Engineer: The target is the KHA domain of the rice potassium channel AKT2: RVSIYRGHPFVRNRSSEAGKLINLPGTMEEFRIIIEEKLKVDARKTLIMNDEGAEIDSIDVIRDNDKLFIVTEEHMTAVASMDSVSGS

The starting design is an 85-residue minibinder: SEAEKRAQAERELRAIIEVLRRLVKRIKDPRAARRLLRRAERLEGRATRFEILRIHAAFITIYAKLPKRERERAKREFYRALAAQ

The predicted pose of the binder on its target:
């Protein structure tokens, strides 16, 4: 099982909610479907990051109990994010 | 419009490149910033908006891991570079 969160791992989001536990599927395609269902986002316009900010592009590198951050376009812009970075 | 959004993303990318060029010269471990800089330079002028936004997201990771003084400096440099365009 893994936890998925909406947003960039290092950017504070006022509307962020607790992560959602999911069973990890066997493919990235299945994972994107789960992401769309659970977080109500267009998964084709997202970036998946771990809690260190590393980009995840393969299901094979995800481990049990990983925290995965689903970064949407609104969290991808430098202008929108720099003032909301944790510790700033 | 989509063209305007892409153009704005490109201007921000150019500002990120300038900030990264300065950061790699002064931070203790520049390896991640250097890798991102090379990736950003390859994409400048030839990337889709989404490819540019992926660079933005990776830059935020680097920025967030900087000591507070370096974050403040990088932020000023970013906005100065953006305004110069």

Where do they meet?

Analyst: Mainly along binder helices 3 and 4. These cover the target's His8 and Phe10 loop, its strand residues Leu47, Met49 and Val71, and a partly helical stretch from Glu73 to Val85. All structures and outcomes here are computed, not measured.

Engineer: How does the binder variant His56→Met/Ala57→Ile fare?

Analyst: In helix 3, His56 rests on target Thr77, while Ala57 touches target Met76 and makes a backbone hydrogen bond to His8. The pair is computed to be strongly unfavorable, so the starting design remains the parent sequence. Met56 meets target Ala78 and Ile57 reaches Leu47, Met49 and Val71, but binder Arg39 loses its salt bridge to target Glu55. The bulkier isoleucine may crowd the interface, though neither replacement is isolated.

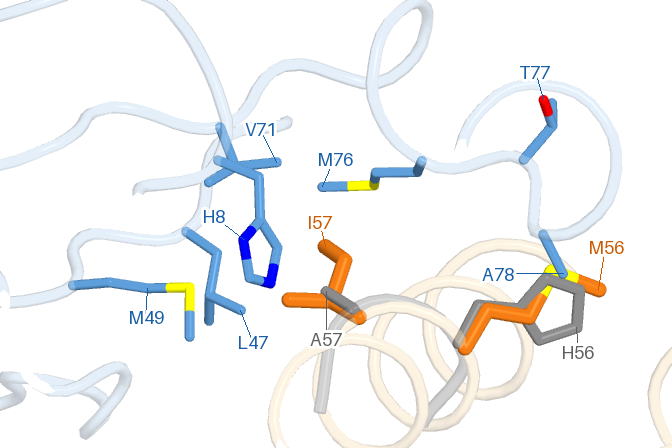
His56→Met/Ala57→Ile near target Met49, Met76 and Ala78, with old side chains gray, new ones orange and target residues blue. Dashes in these pictures mark polar contacts in a single prediction; the text follows the consensus of the predictions, so the two can differ.

Engineer: What about Glu41→Arg/Thr61→Val?

Analyst: Glu41, in helix 2, has no lasting target contact. Thr61, in helix 3, hydrogen-bonds to target His8 and lies against Phe10 and Gly53. This variant is computed to be slightly favorable and becomes the parent sequence. Arg41 also finds no steady partner, while Val61 trades the hydrogen bond for contact with target Met49. A nonpolar group of threonine's size plausibly suits this patch, but either replacement could be responsible.

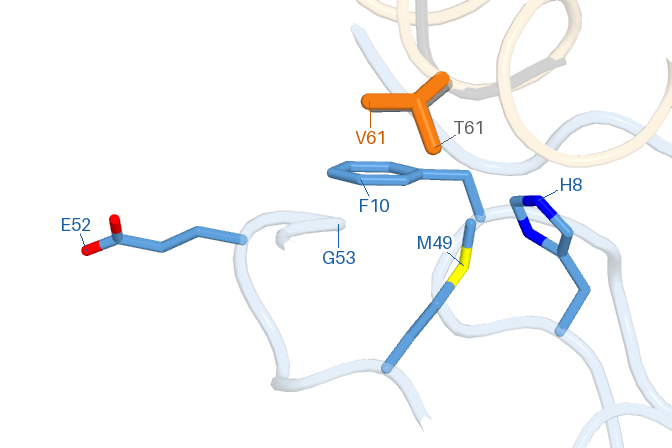
Thr61→Val with target His8, Phe10, Met49 and Gly53.

Engineer: And His56→Tyr/Tyr63→Trp?

Analyst: His56 now hydrogen-bonds to the target backbone from Met76 to Ala78, and Tyr63, further along helix 3, touches target Met82 and Val85. The result is computed to be unfavorable and is dropped. Trp63 keeps those partners, but Tyr56 bonds instead to the backbone of target His75 and Val79, and binder Phe50 leaves target Met76. The larger rings may change how the helix sits.

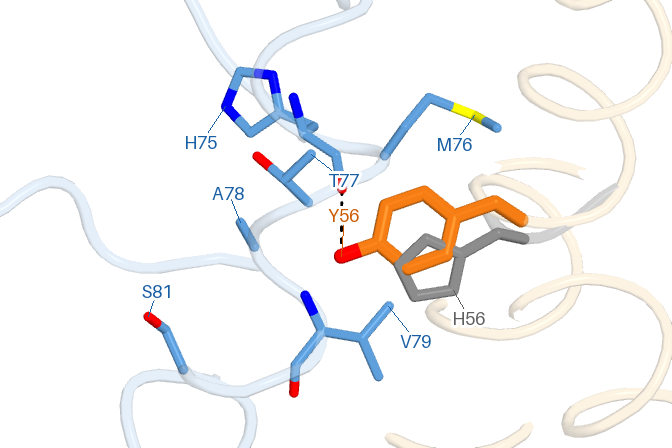
His56→Tyr beside target His75 through Val79.

Engineer: What does Phe50→Lys/His56→Leu do?

Analyst: Phe50, early in helix 3, leans on target Lys45, Thr46 and Met76, and His56 has its backbone bonds. Replacing them is computed to be unfavorable, so the parent sequence stands. Lys50 exchanges that packing for a hydrogen bond to the backbone of target Arg44, Leu56 only grazes the target, and binder Arg54 loses its salt bridge to target Glu55. The new polar contacts probably fail to repay these losses.

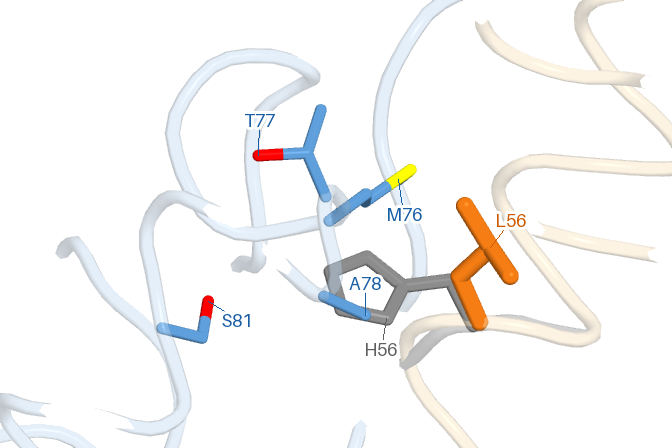
His56→Leu with target Met76, Thr77 and Ala78.

Engineer: How about Val61→His/Phe78→Asn?

Analyst: Val61 sits against target Phe10, Met49 and Gly53, and Phe78, in helix 4, against target Ala78 and Met82. This pair is computed to be highly unfavorable and is discarded. The binder cannot be placed reliably, so its new contacts are unknown. Making both nonpolar positions polar may remove support from both helices.

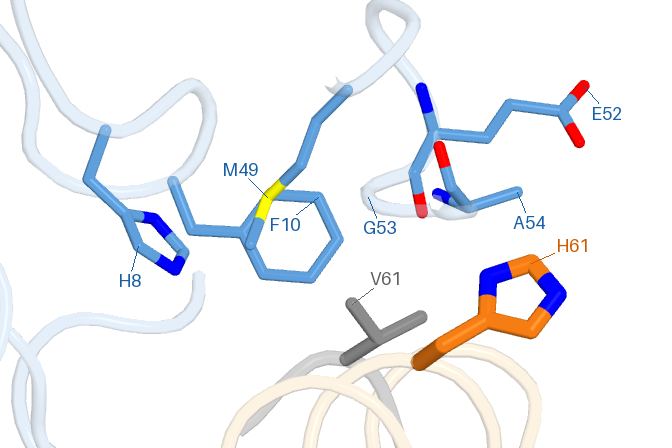
Val61→His near target His8, Phe10 and Met49.

Engineer: What happens with Phe50→Leu/Tyr79→Arg?

Analyst: Phe50 still touches target Lys45, Thr46 and Met76, while binder Tyr79, in helix 4, only brushes target Val79. The variant is computed to be favorable, and both replacements carry forward. Leu50 settles against target Lys45 and Leu47, binder Leu53 gains target Leu47 and Val71, and Arg79 forms a salt bridge with target Asp83. Closer packing on the strands, the charge pair, or both could explain the gain.

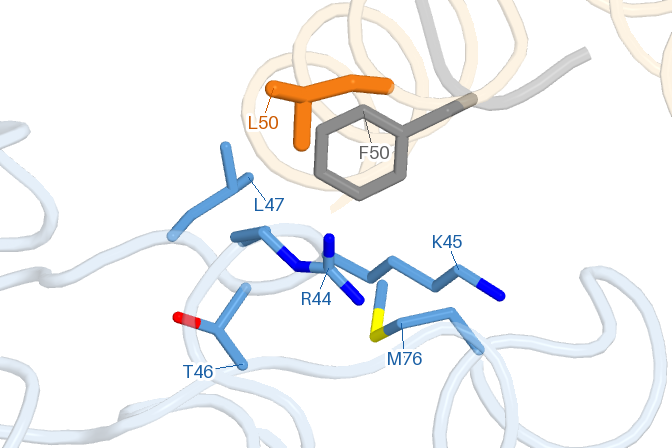
Phe50→Leu with target Lys45, Thr46, Leu47 and Met76.

Engineer: And Leu53→Phe/His56→Ile?

Analyst: Leu53, in helix 3, lies among target Leu47, Val71, Thr72, Glu73 and Met76, and His56 bonds to the backbone of that methionine. The change is computed to be roughly neutral, leaving the parent sequence in place. Phe53 keeps the same neighbors, and Ile56 touches target Met76 and Ala78 without the bond. Binder Glu12 gains hydrogen bonds to the target backbone as binder Arg49 loses its salt bridge to target Glu73, so gains and losses may cancel.

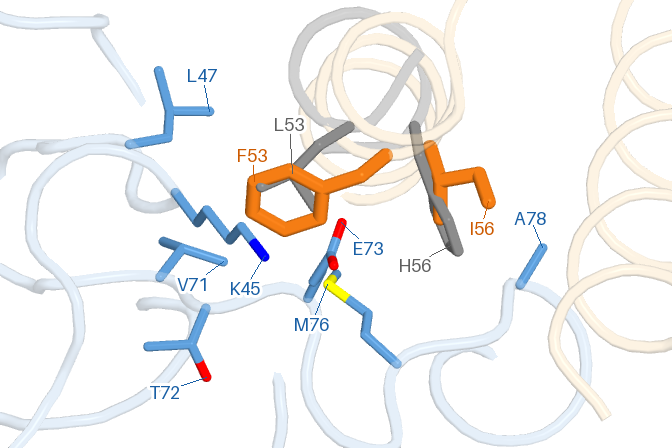
Leu53→Phe/His56→Ile among target Leu47, Val71, Met76 and Ala78.

Engineer: What about Ile60→Asn/Val61→Trp?

Analyst: Ile60, in helix 3, contacts target His8 and Ser81, and Val61 contacts target Phe10 and Gly53. Computed to be strongly unfavorable, this variant is set aside. No dependable arrangement of the complex emerges. Asparagine may forfeit nonpolar packing, and tryptophan may be too large for its space.

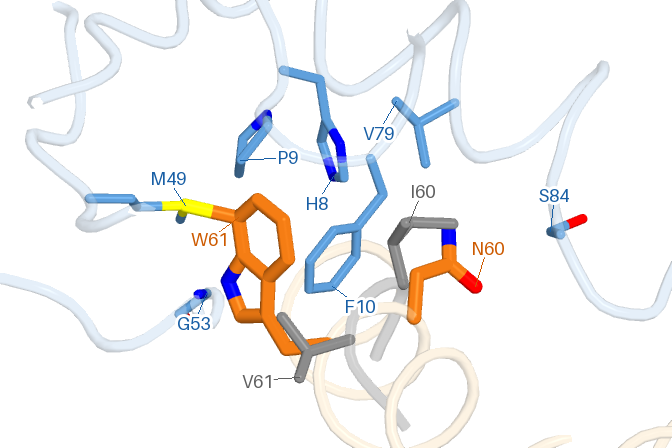
Ile60→Asn/Val61→Trp near target His8, Phe10 and Gly53.

Engineer: How does His56→Lys/Val61→Pro compare?

Analyst: His56 lies along target Met76 to Ala78, and Val61 against target Phe10 and Gly53. The combination is computed to be very unfavorable and is not kept. The binder shifts: Lys56 moves to target Val79 and Ala80, Pro61 adds target His8, and binder Leu50 and Leu53 both leave target Leu47. Proline lacks the backbone hydrogen that a helix uses for bonding, so it may distort helix 3.

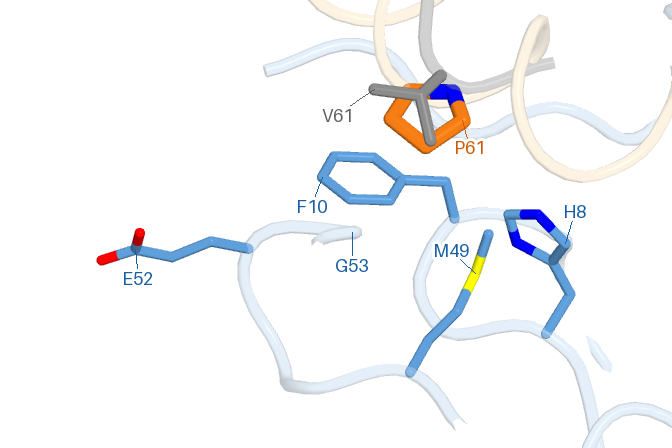
Val61→Pro with target His8, Phe10 and Gly53.

Engineer: And Leu13→Tyr/His56→Lys?

Analyst: Leu13, in helix 1, has no persistent target partner, while His56 touches target Met76 to Ala78 and bonds to the Met76 backbone. This pair is computed to be slightly favorable and becomes the parent sequence. Tyr13 makes no steady contact either. Lys56 retains the bond and packing at target Met76, binder Glu12 bonds to the backbone of target Ala78, and binder Ala64 gains target Val85. The small gain cannot be assigned to either replacement, but it suggests proline was the main problem in the previous variant.

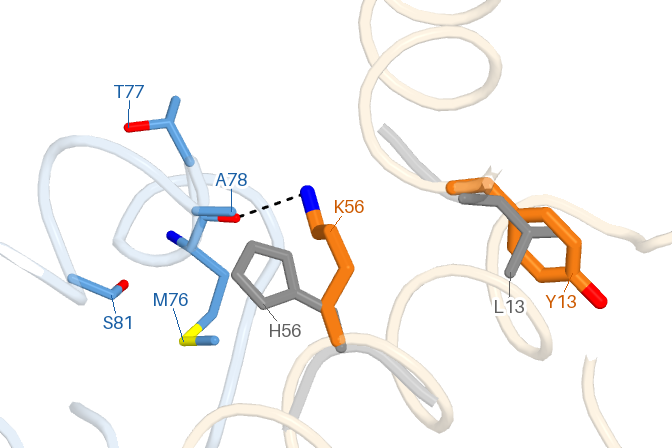
Leu13→Tyr/His56→Lys with target Met76, Thr77 and Ala78.

Engineer: What does Ile60→Asp/Val61→Phe do?

Analyst: Together, the old residues cover target His8, Ser81, Phe10 and Gly53. Their replacement is computed to be strongly unfavorable, so both stay. The variant's placement is too uncertain to read contacts from. Burying a charge beside a bulky ring is a plausible cost.

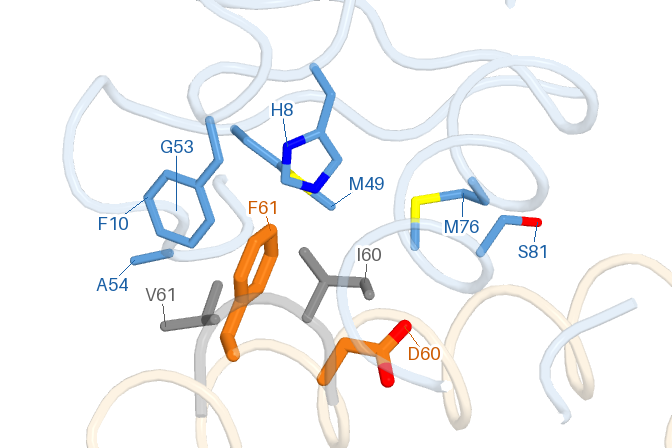
Ile60→Asp/Val61→Phe near target His8, Phe10, Gly53 and Ser81.

Engineer: How about Val61→Gln/Leu82→Ile?

Analyst: Val61 rests on target Phe10 and Gly53, and binder Leu82, in helix 4, scarcely reaches target Val79. The outcome is computed to be unfavorable, and the parent sequence holds. Gln61 adds target His8, Ile82 has no stable contact, and binder Glu12 and Leu50 lose target Ala78 and Lys45, respectively. A longer, polar side chain at 61 may unsettle the fit.

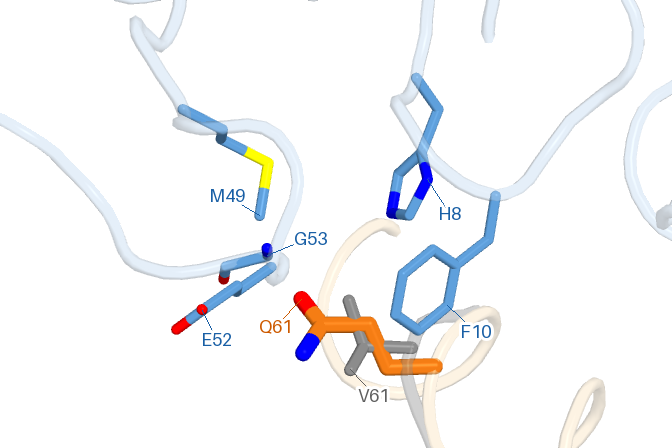
Val61→Gln beside target His8, Phe10 and Gly53.

Engineer: And Arg42→Leu/Val61→Gly?

Analyst: Arg42, in helix 2, has no regular target contact, and Val61 again sits on target Phe10 and Gly53. This variant is computed to be unfavorable and is not adopted. Leu42 gains no partner, Gly61 only skims target His8 and Phe10, and binder Ala57 loses target Met49. Glycine probably leaves a gap and loosens the helix, though Leu42 may contribute.

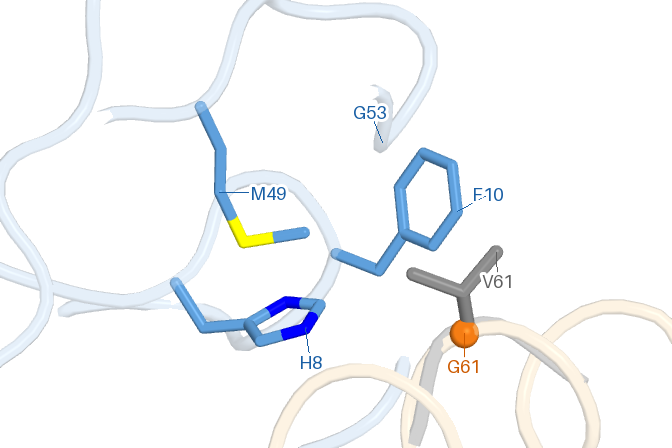
Val61→Gly with target His8, Phe10, Met49 and Gly53.

Engineer: What happens with Leu53→Lys/Arg54→Ile?

Analyst: Leu53 nestles among target residues including Leu47, Val71 and Met76, while its neighbor Arg54 touches target Leu47 and pairs with Glu55. The change is computed to be highly unfavorable and is rejected. There is no trustworthy placement for the binder. Putting a charge in a nonpolar patch while removing a salt bridge could account for this.

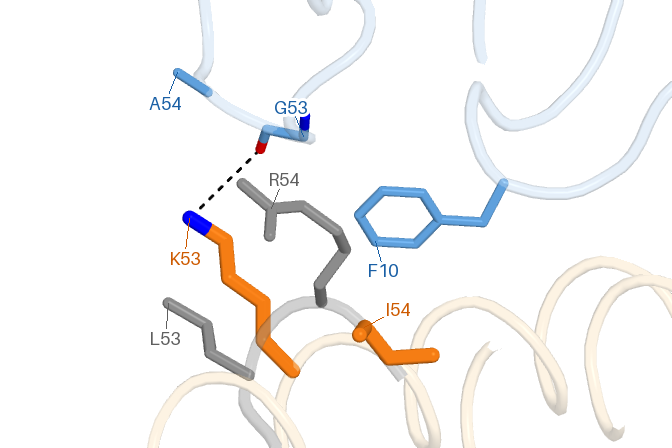
Leu53→Lys/Arg54→Ile, with the old binder overlaid on the new pose, near target Phe10, Gly53 and Ala54.

Engineer: Which design comes out best overall?

Analyst: The one carrying Leu13→Tyr/Glu41→Arg/Phe50→Leu/His56→Lys/Thr61→Val/Tyr79→Arg. It is computed to be far more favorable than the start, and its interface is predicted with confidence.

Its sequence is: SEAEKRAQAEREYRAIIEVLRRLVKRIKDPRAARRLLRRARRLEGRATRLEILRIKAAFIVIYAKLPKRERERAKREFRRALAAQ

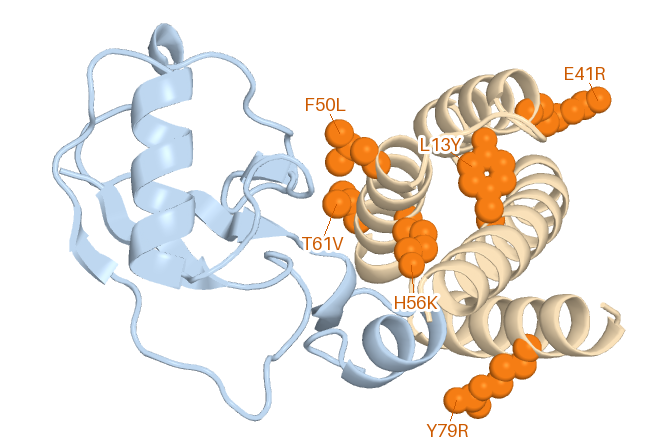
The whole final complex, with the target pale blue, the binder pale orange and side chains that differ from the start as orange spheres.

Engineer: What does this target want from a binder?

Analyst: The predictions favor a largely nonpolar face on helices 3 and 4. Binder Leu50 and Leu53 cover the region around target Leu47, with phenylalanine apparently tolerated at 53. Small Ala57 and aliphatic Ile60 and Val61 fit the target's Met49, His8 and Phe10 patch, while binder Phe59, Tyr63 and Phe78 surround target Met82.

Around that face, they favor positive charges: binder Arg49 with target Glu73, Arg54 with target Glu55, and Lys75 and Arg79 with target Asp83. Binder position 56 appears suited to a hydrogen-bond donor that reaches the target's Met76 backbone, such as lysine or histidine.

Variants fare worse with an aromatic residue, glutamine, proline or glycine at binder position 61, isoleucine at 54 or 57, or polar or charged side chains at 50, 53, 60 or 78. These are the choices to avoid, although every replacement comes paired with another, so each single-position preference is an inference.